Q: How can a nanobody grip a helical surface where acidic side chains, which are costly to bury without partners, surround a few hydrophobic ones? The target is a PqqD family protein from a Flavobacteriaceae bacterium.

Target sequence: MNKITKIKITKEEYKNISKYTAIPIGIVFLEEKKGCYLQGNKEDFEKLLDKLSNYFVEHGTDKKEEINAIGYNIERLIDKLSIIYDEN

Starting nanobody: QVQLQESGGGLVQAGGSLRLSCAVSGILYLFRLLYWYRQAPGKQRELVAIISLDGITGYADSAKGRFTISRDNTKNTVYLQMDNLKPEDTAVYYCNAFYRRRHYWGQGTQVTVSS

The predicted pose of the binder on its target:
């Protein structure tokens, strides 16, 4: 069994992720008293990161000249989800 | 820490080709989005091309059909193949990576296109 990672996100961030791409089945959304989380294994988070990155290329810039609001949202999400690569 | 180093620039005649390379320190799979920008004298820096980790690419209108971005994850290198170069492509070209809420820039490589 691969390591299970729990990543804190906001409810707004979850709504944006769901708008941008289908979330891999192995990732679950948890709404808890202390906040919202995505939980899953490394491989499923890597799939999510790939999907978000592809959405950025297609929708994250205006006329391919500047990063737009969607693009900046995706950059923040990639950064937040990339904690799966942090060493303990 | 993230370090980027461009190479492959130079002087080329109009209609010619150049291949730019960008060596990226660290593990390239951490860089889901990699970019080429350029800046001509007296102008704002502009995006030229984007590539995702999966190899999905996007191009500015000025680059479409002439430029090709690619990446080799085993060599930690990003490339920009530039064909049918025009004098208006003269600029300093920068590779760029987003990591940990920051865009990291290389020092740039000069491309000069003359007749």
């Amino acid at each position: 069994m691969n390591k299970i990672t729990k990543i804190k996100i906001t409810k707004e961030e979850y709504k944006n992720i769901s708008k941008y791409t289908a979330i891999p089945i192995g990732i679950v959304f948890l709404e808890e008293k202390k906040g919202c989380y995505l939980q899953g294994n490394k491989e499923d988070f890597e799939k999510l990161l790939d999907k978000l990155s592809n959405y950025f290329v297609e929708h994250g810039t205006d006329k391919k000249e500047e990063i737009n609001a969607i693009g900046y949202n995706i950059e923040r999400l990639i950064d937040k989800l990339s904690i799966i690569y942090d060493e303990n | 820490q993230v370090q980027l180093q461009e190479s492959g620039g130079g002087l080329v005649q109009a209609g010619g080709s150049l291949r730019l390379s960008c060596a990226v320190s660290g593990i390239l799979y951490l860089f889901r989005l990699l970019y080429w920008y350029r800046q001509a004298p007296g102008k704002q820096r502009e995006l030229v091309a984007i590539i995702s980790l999966d190899g999905i690419t996007g191009y500015a209108d000025s680059a479409k059909g002439r430029f090709t971005i690619s990446r080799d994850n085993t060599k930690n290198t990003v490339y920009l193949q530039m064909d049918n170069l025009k004098p208006e492509d003269t600029a300093v070209y920068y590779c760029n990576a987003f990591y940990r809420r920051r865009h990291y820039w290389g020092q740039g490589t000069q491309v000069t296109v003359s007749s």

A: It has to cover the hydrophobic groups while offering the acids hydrogen bonds or positive charge. All structures and binding effects here are computed from a model's assessment of the interface, not measured. Numbering runs sequentially along each chain, not by an antibody scheme. Substitutions are always in the binder, and each design is compared with the reference, the best so far, which begins as the starting nanobody.

Q: What do L53H and G58I do together? In CDR2, L53 grazes target D50, and G58 lies at the edge of target V57 and K64.

A: They bring a large predicted loss. H53 hydrogen-bonds to target D50 and I58 rests against target V57, so the contacts do not explain it, and neither substitution can be singled out.

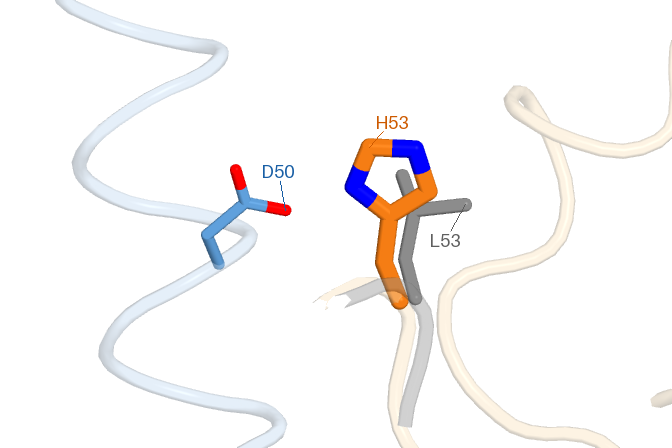
L53H beside target D50, with the old side chain gray, the new one orange and target residues blue. The close-ups each come from a single predicted structure, whose polar contacts are dashed; a bond that most other predictions lack is treated as absent in the text.

Q: And F98Y in CDR3, where the ring lies against target E75?

A: Predicted affinity is essentially unchanged. Tyrosine also lies against E75, and its hydroxyl seems to add nothing useful.

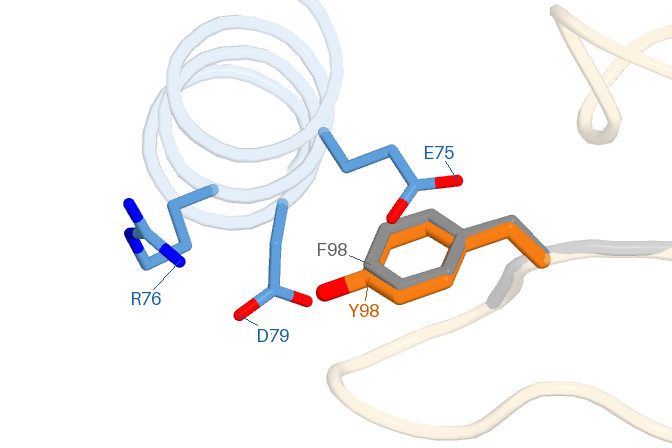
F98Y with target E75, R76 and D79.

Q: Y35 in CDR1 contacts target F56 and hydrogen-bonds to target E75. What about Y35H?

A: The predicted effect is strongly negative, and the model cannot place the binder with confidence. Histidine is probably too short to serve both the aromatic ring and the acid.

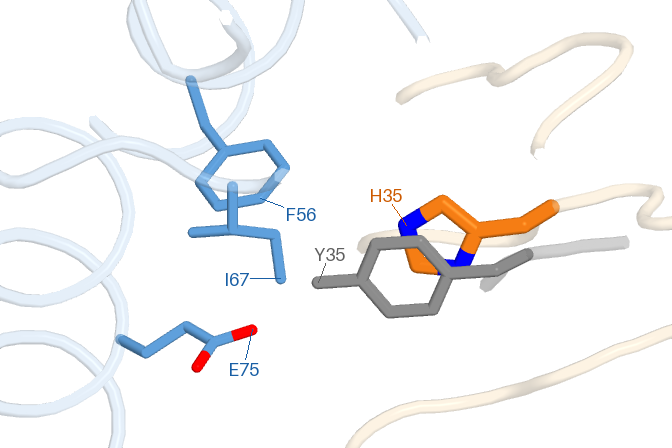
Y35H with target F56, I67 and E75.

Q: Nearby, L33 sits against target S53, F56 and I78. How does L33Y fare?

A: Predicted affinity falls steeply, with no reliable docking. This largely hydrophobic spot may have no room for a bigger side chain with a polar tip.

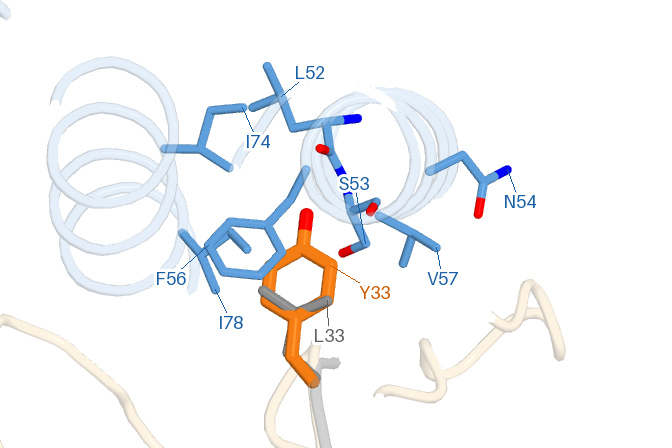
L33Y laid onto the reference pose, among target residues including S53, F56 and I78.

Q: R100 in CDR3 forms a salt bridge with target D86 and a backbone hydrogen bond with target D79. What follows from R100L?

A: The predicted effect is about neutral. Leucine loses both bonds and only brushes D79, which suggests that the salt bridge contributes little.

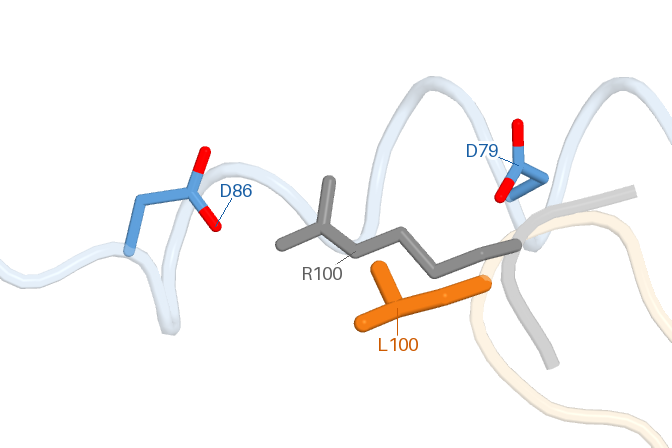
R100L with target D79 and D86.

Q: What about R32K with R101H? R32 in CDR1 contacts target L49, pairs with target D50 and hydrogen-bonds to target Y85. R101 touches target D79 and makes a backbone hydrogen bond with it.

A: The pair is computed to be highly unfavorable. No dependable pose emerges, and this design alone cannot separate the two substitutions.

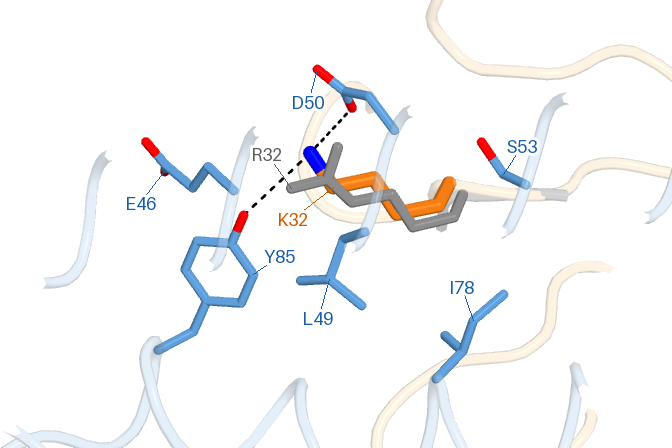
R32K with target residues including L49, D50 and Y85.

Q: And R101N alone, at that contact with target D79?

A: There is no appreciable predicted change. Asparagine keeps the packing and the backbone bond, so the positive charge appears dispensable here.

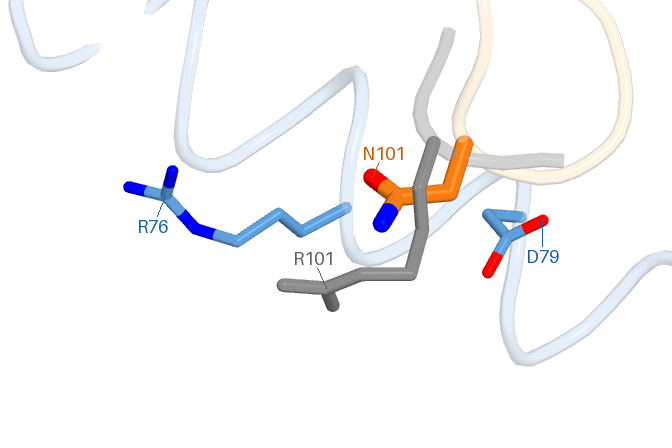
R101N with target R76 and D79.

Q: What does F98P do in place of the ring on target E75?

A: Predicted affinity holds level. Proline still touches E75, and binder Y35 now reaches target I67. An aromatic ring is evidently optional in this reference.

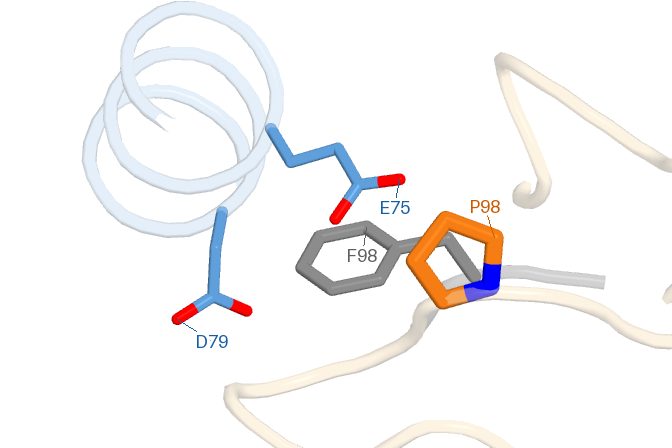
F98P with target E75 and D79.

Q: How about D54N with F98V? Binder D54 in CDR2 hydrogen-bonds to target N54 and presses against the like charge of target D50, while F98 contacts target E75.

A: The predicted loss is large. Both new residues make only faint contact, and binder H103 loses its hydrogen bond to target E75. Loosening at both sites may outweigh any relief from charge repulsion.

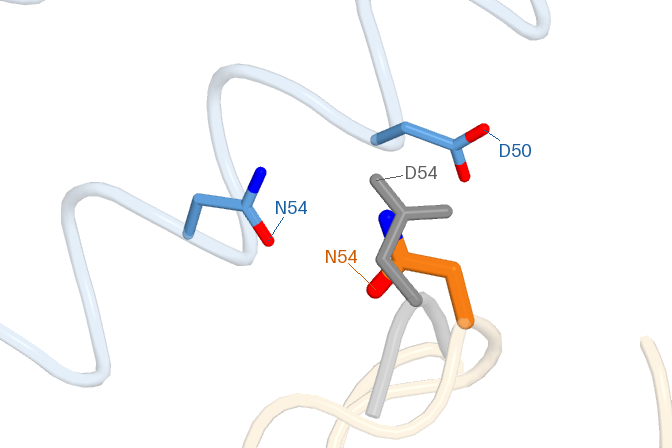
D54N with target D50 and N54.

Q: What of R32Q with I56L? R32 engages target L49, D50 and Y85, and I56 in CDR2 lies on target N54 and V57.

A: The predicted effect is negative. Q32 contacts target L49 and I78 and hydrogen-bonds to target S53, while L56 additionally reaches target E58. Losing arginine's bonds to D50 and Y85 is a plausible cause, though I56L may contribute.

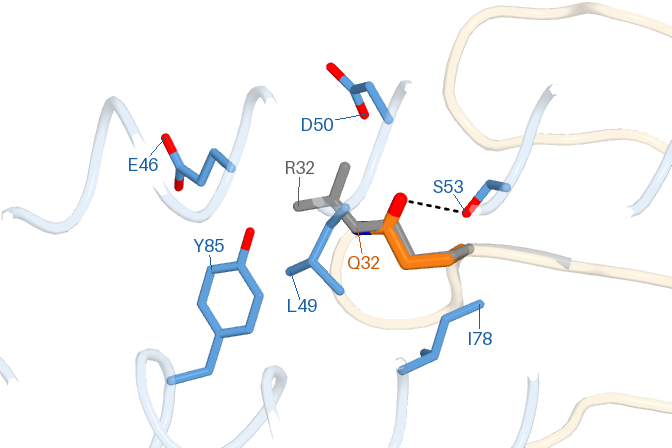
R32Q with target residues including L49, D50, S53, I78 and Y85.

Q: And R32K by itself, at the same contacts with target L49, D50 and Y85?

A: Predicted affinity drops sharply and the pose becomes uncertain, so R32K suffices for a loss like that of the earlier pair. Charge alone seems inadequate: arginine's longer side chain and broad guanidinium can probably span partners that lysine cannot.

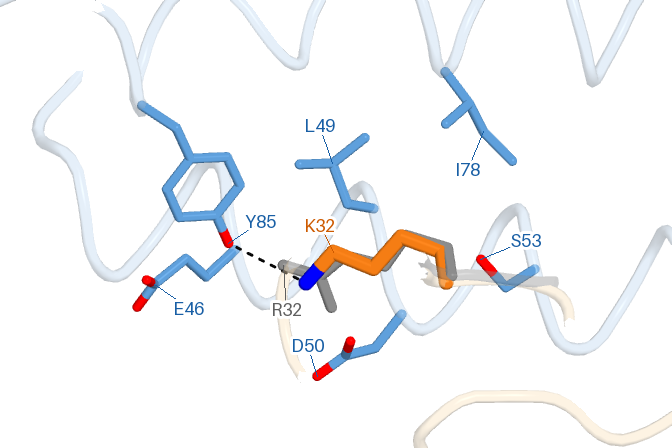
R32K with target residues including L49, D50 and Y85.

Q: What happens with D54N and G58K? Binder D54 adjoins target D50 and bonds to target N54, while G58 only skims target V57 and K64.

A: This is a predicted gain, and the design becomes the reference. K58 lies along target V57 and hydrogen-bonds to target T61, while binder N54 just touches target N54. The new anchor and the removal of repulsion from D50 may both help, but neither is isolated. There are apparent costs: binder L30 leaves target Y85, binder S52 leaves target S53 and N54, and binder D61 nears the like charge of target E65.

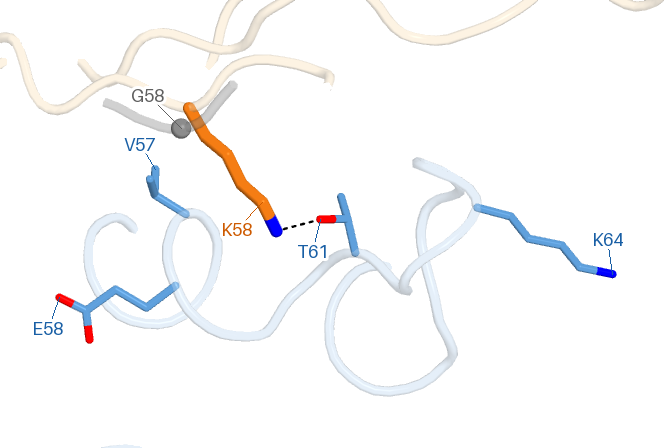
G58K with target V57, E58, T61 and K64.

Q: In this reference, R101 has a backbone hydrogen bond to target D79. What does R101S do?

A: It is computed to be unfavorable. Serine keeps that bond and adds another to D79, so the contacts leave the loss unexplained.

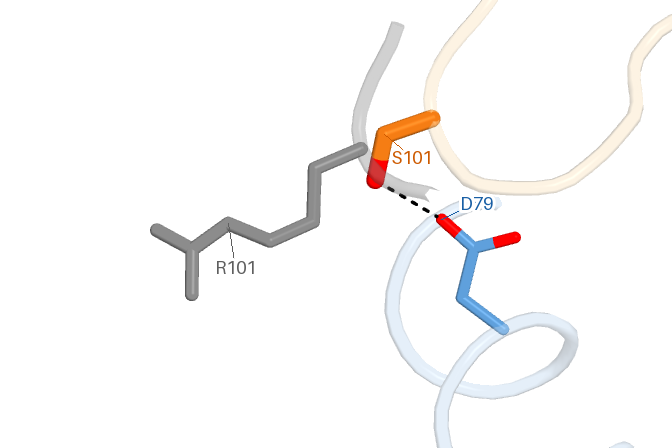
R101S with target D79.

Q: What about F98V with Y99Q? F98 now contacts target E75, R76 and D79, and its CDR3 neighbor Y99 only grazes D79.

A: The predicted effect is strongly negative. V98 touches only E75, and Q99 stays marginal. Binder S52 and I56 regain target N54, but binder L33 loses target I78 and binder H103 loses its bond to E75. Both designs containing V98 fare poorly, which casts suspicion on valine without isolating it.

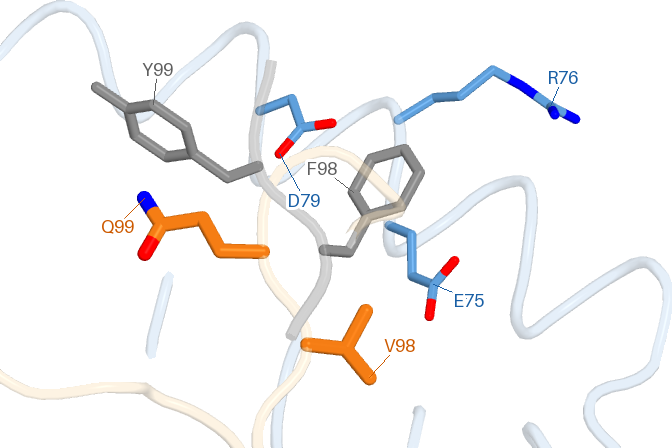
F98V and Y99Q with target E75, R76 and D79.

Q: And L33R, where leucine meets target S53, F56 and I78?

A: A large predicted loss follows, with no trustworthy pose. Like tyrosine, arginine is bigger and more polar than leucine, and it would probably bury a charge among hydrophobic groups.

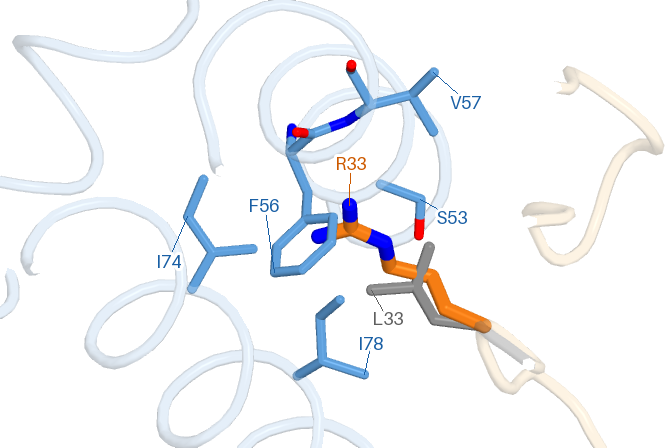
L33R laid onto the reference pose, among target residues including S53, F56 and I78.

Q: How does F98Y fare with R101Q? F98 covers target E75, R76 and D79, and R101 has its backbone bond to D79.

A: Predicted affinity falls. Y98 keeps E75 and D79 but loses R76, and Q101 loses the backbone bond. Either change could be responsible, since F98Y's earlier neutral result belongs to a different reference.

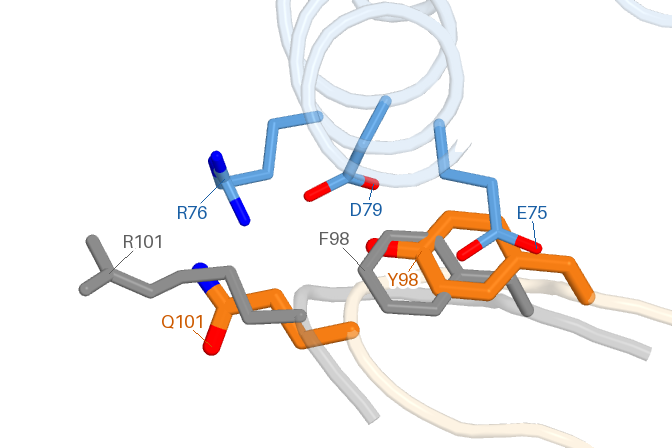
F98Y and R101Q with target E75, R76 and D79.

Q: What does F98K do among target E75, R76 and D79?

A: The predicted effect is negative. Lysine touches only E75, binder L33 loses target I78, and binder H103 loses its bond to E75. Binder L30, S52 and I56 recover earlier contacts, apparently without compensating. In this reference, the ring's broad coverage may matter more than a charge complementary to the acids.

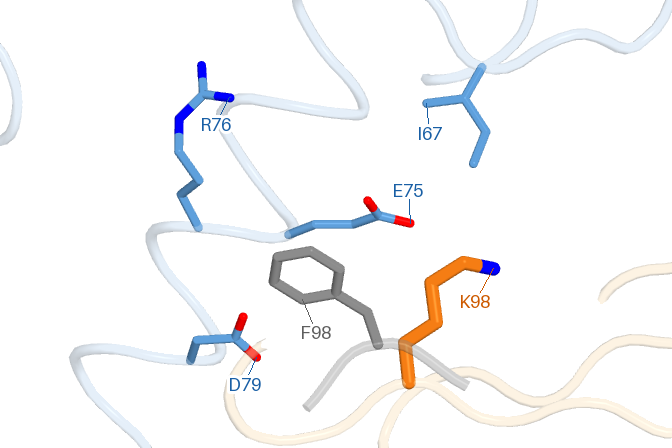
F98K with target I67, E75, R76 and D79.

Q: H103 in CDR3 hydrogen-bonds to target E75. What about H103N?

A: Predicted affinity rises, and this design becomes the reference. N103 has no lasting contact with the target, but binder Y35 reaches target I67 and binder N54 hydrogen-bonds to target N54. The smaller residue may let the interface settle, although the I67 contact also appears with F98P and brings no predicted gain there.

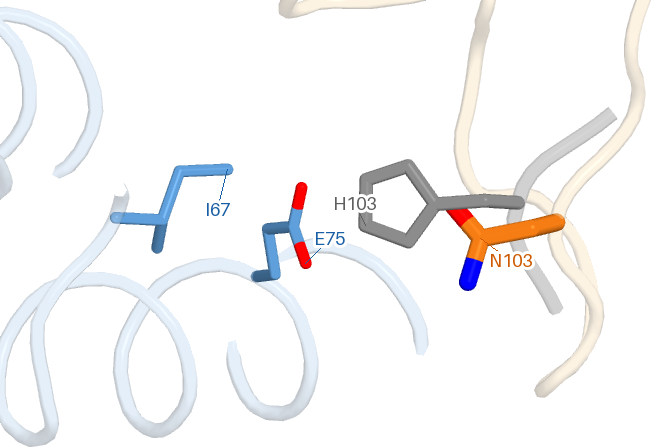
H103N with target I67 and E75.

Q: And Y29F with F98Y? Y29 in CDR1 lies against target S82 and Y85, and F98 against target E75, R76 and D79.

A: Together they are computed to be highly unfavorable. F29 keeps only Y85, Y98 keeps only E75, and the bond between binder N54 and target N54 disappears. Binder L30 and I56 pick up target Y85 and N54, respectively. Moving a hydroxyl from one ring to the other may shift the fit, but the blame cannot be divided.

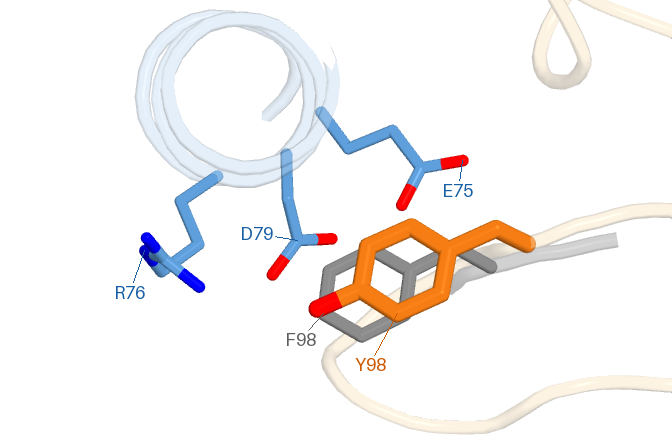
F98Y with target E75, R76 and D79.

Q: Which design is best overall?

A: The one carrying D54N, G58K and H103N. Its predicted gain over the start is large, and its modelled interface is moderately confident.

Final nanobody: QVQLQESGGGLVQAGGSLRLSCAVSGILYLFRLLYWYRQAPGKQRELVAIISLNGITKYADSAKGRFTISRDNTKNTVYLQMDNLKPEDTAVYYCNAFYRRRNYWGQGTQVTVSS

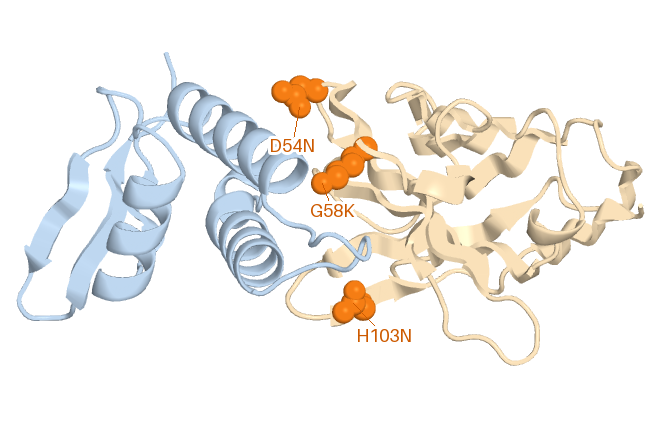
The whole final complex, with the target pale blue, the binder pale orange and side chains that differ from the start as orange spheres.

Q: What does this target want from a binder?

A: The predictions most clearly favor three CDR1 residues: arginine at 32 to span target L49, D50 and Y85, a compact hydrophobic leucine at 33 against target F56 and I78, and tyrosine at 35 to link target F56 with E75. In CDR2, they favor neutral asparagine at 54 together with lysine at 58, which reaches target V57 and T61. In CDR3, they favor asparagine over histidine at 103 and, once that CDR2 pair is present, phenylalanine at 98. The charges at binder positions 100 and 101 each look dispensable in the starting design.

The predictions argue against lysine at 32, bulky polar residues at 33, histidine at 35 and, with the CDR2 pair in place, lysine at 98 or serine at 101. Even on this acidic surface, they favor a side chain that fits its neighbors over one that merely adds a positive charge or a hydrogen bond.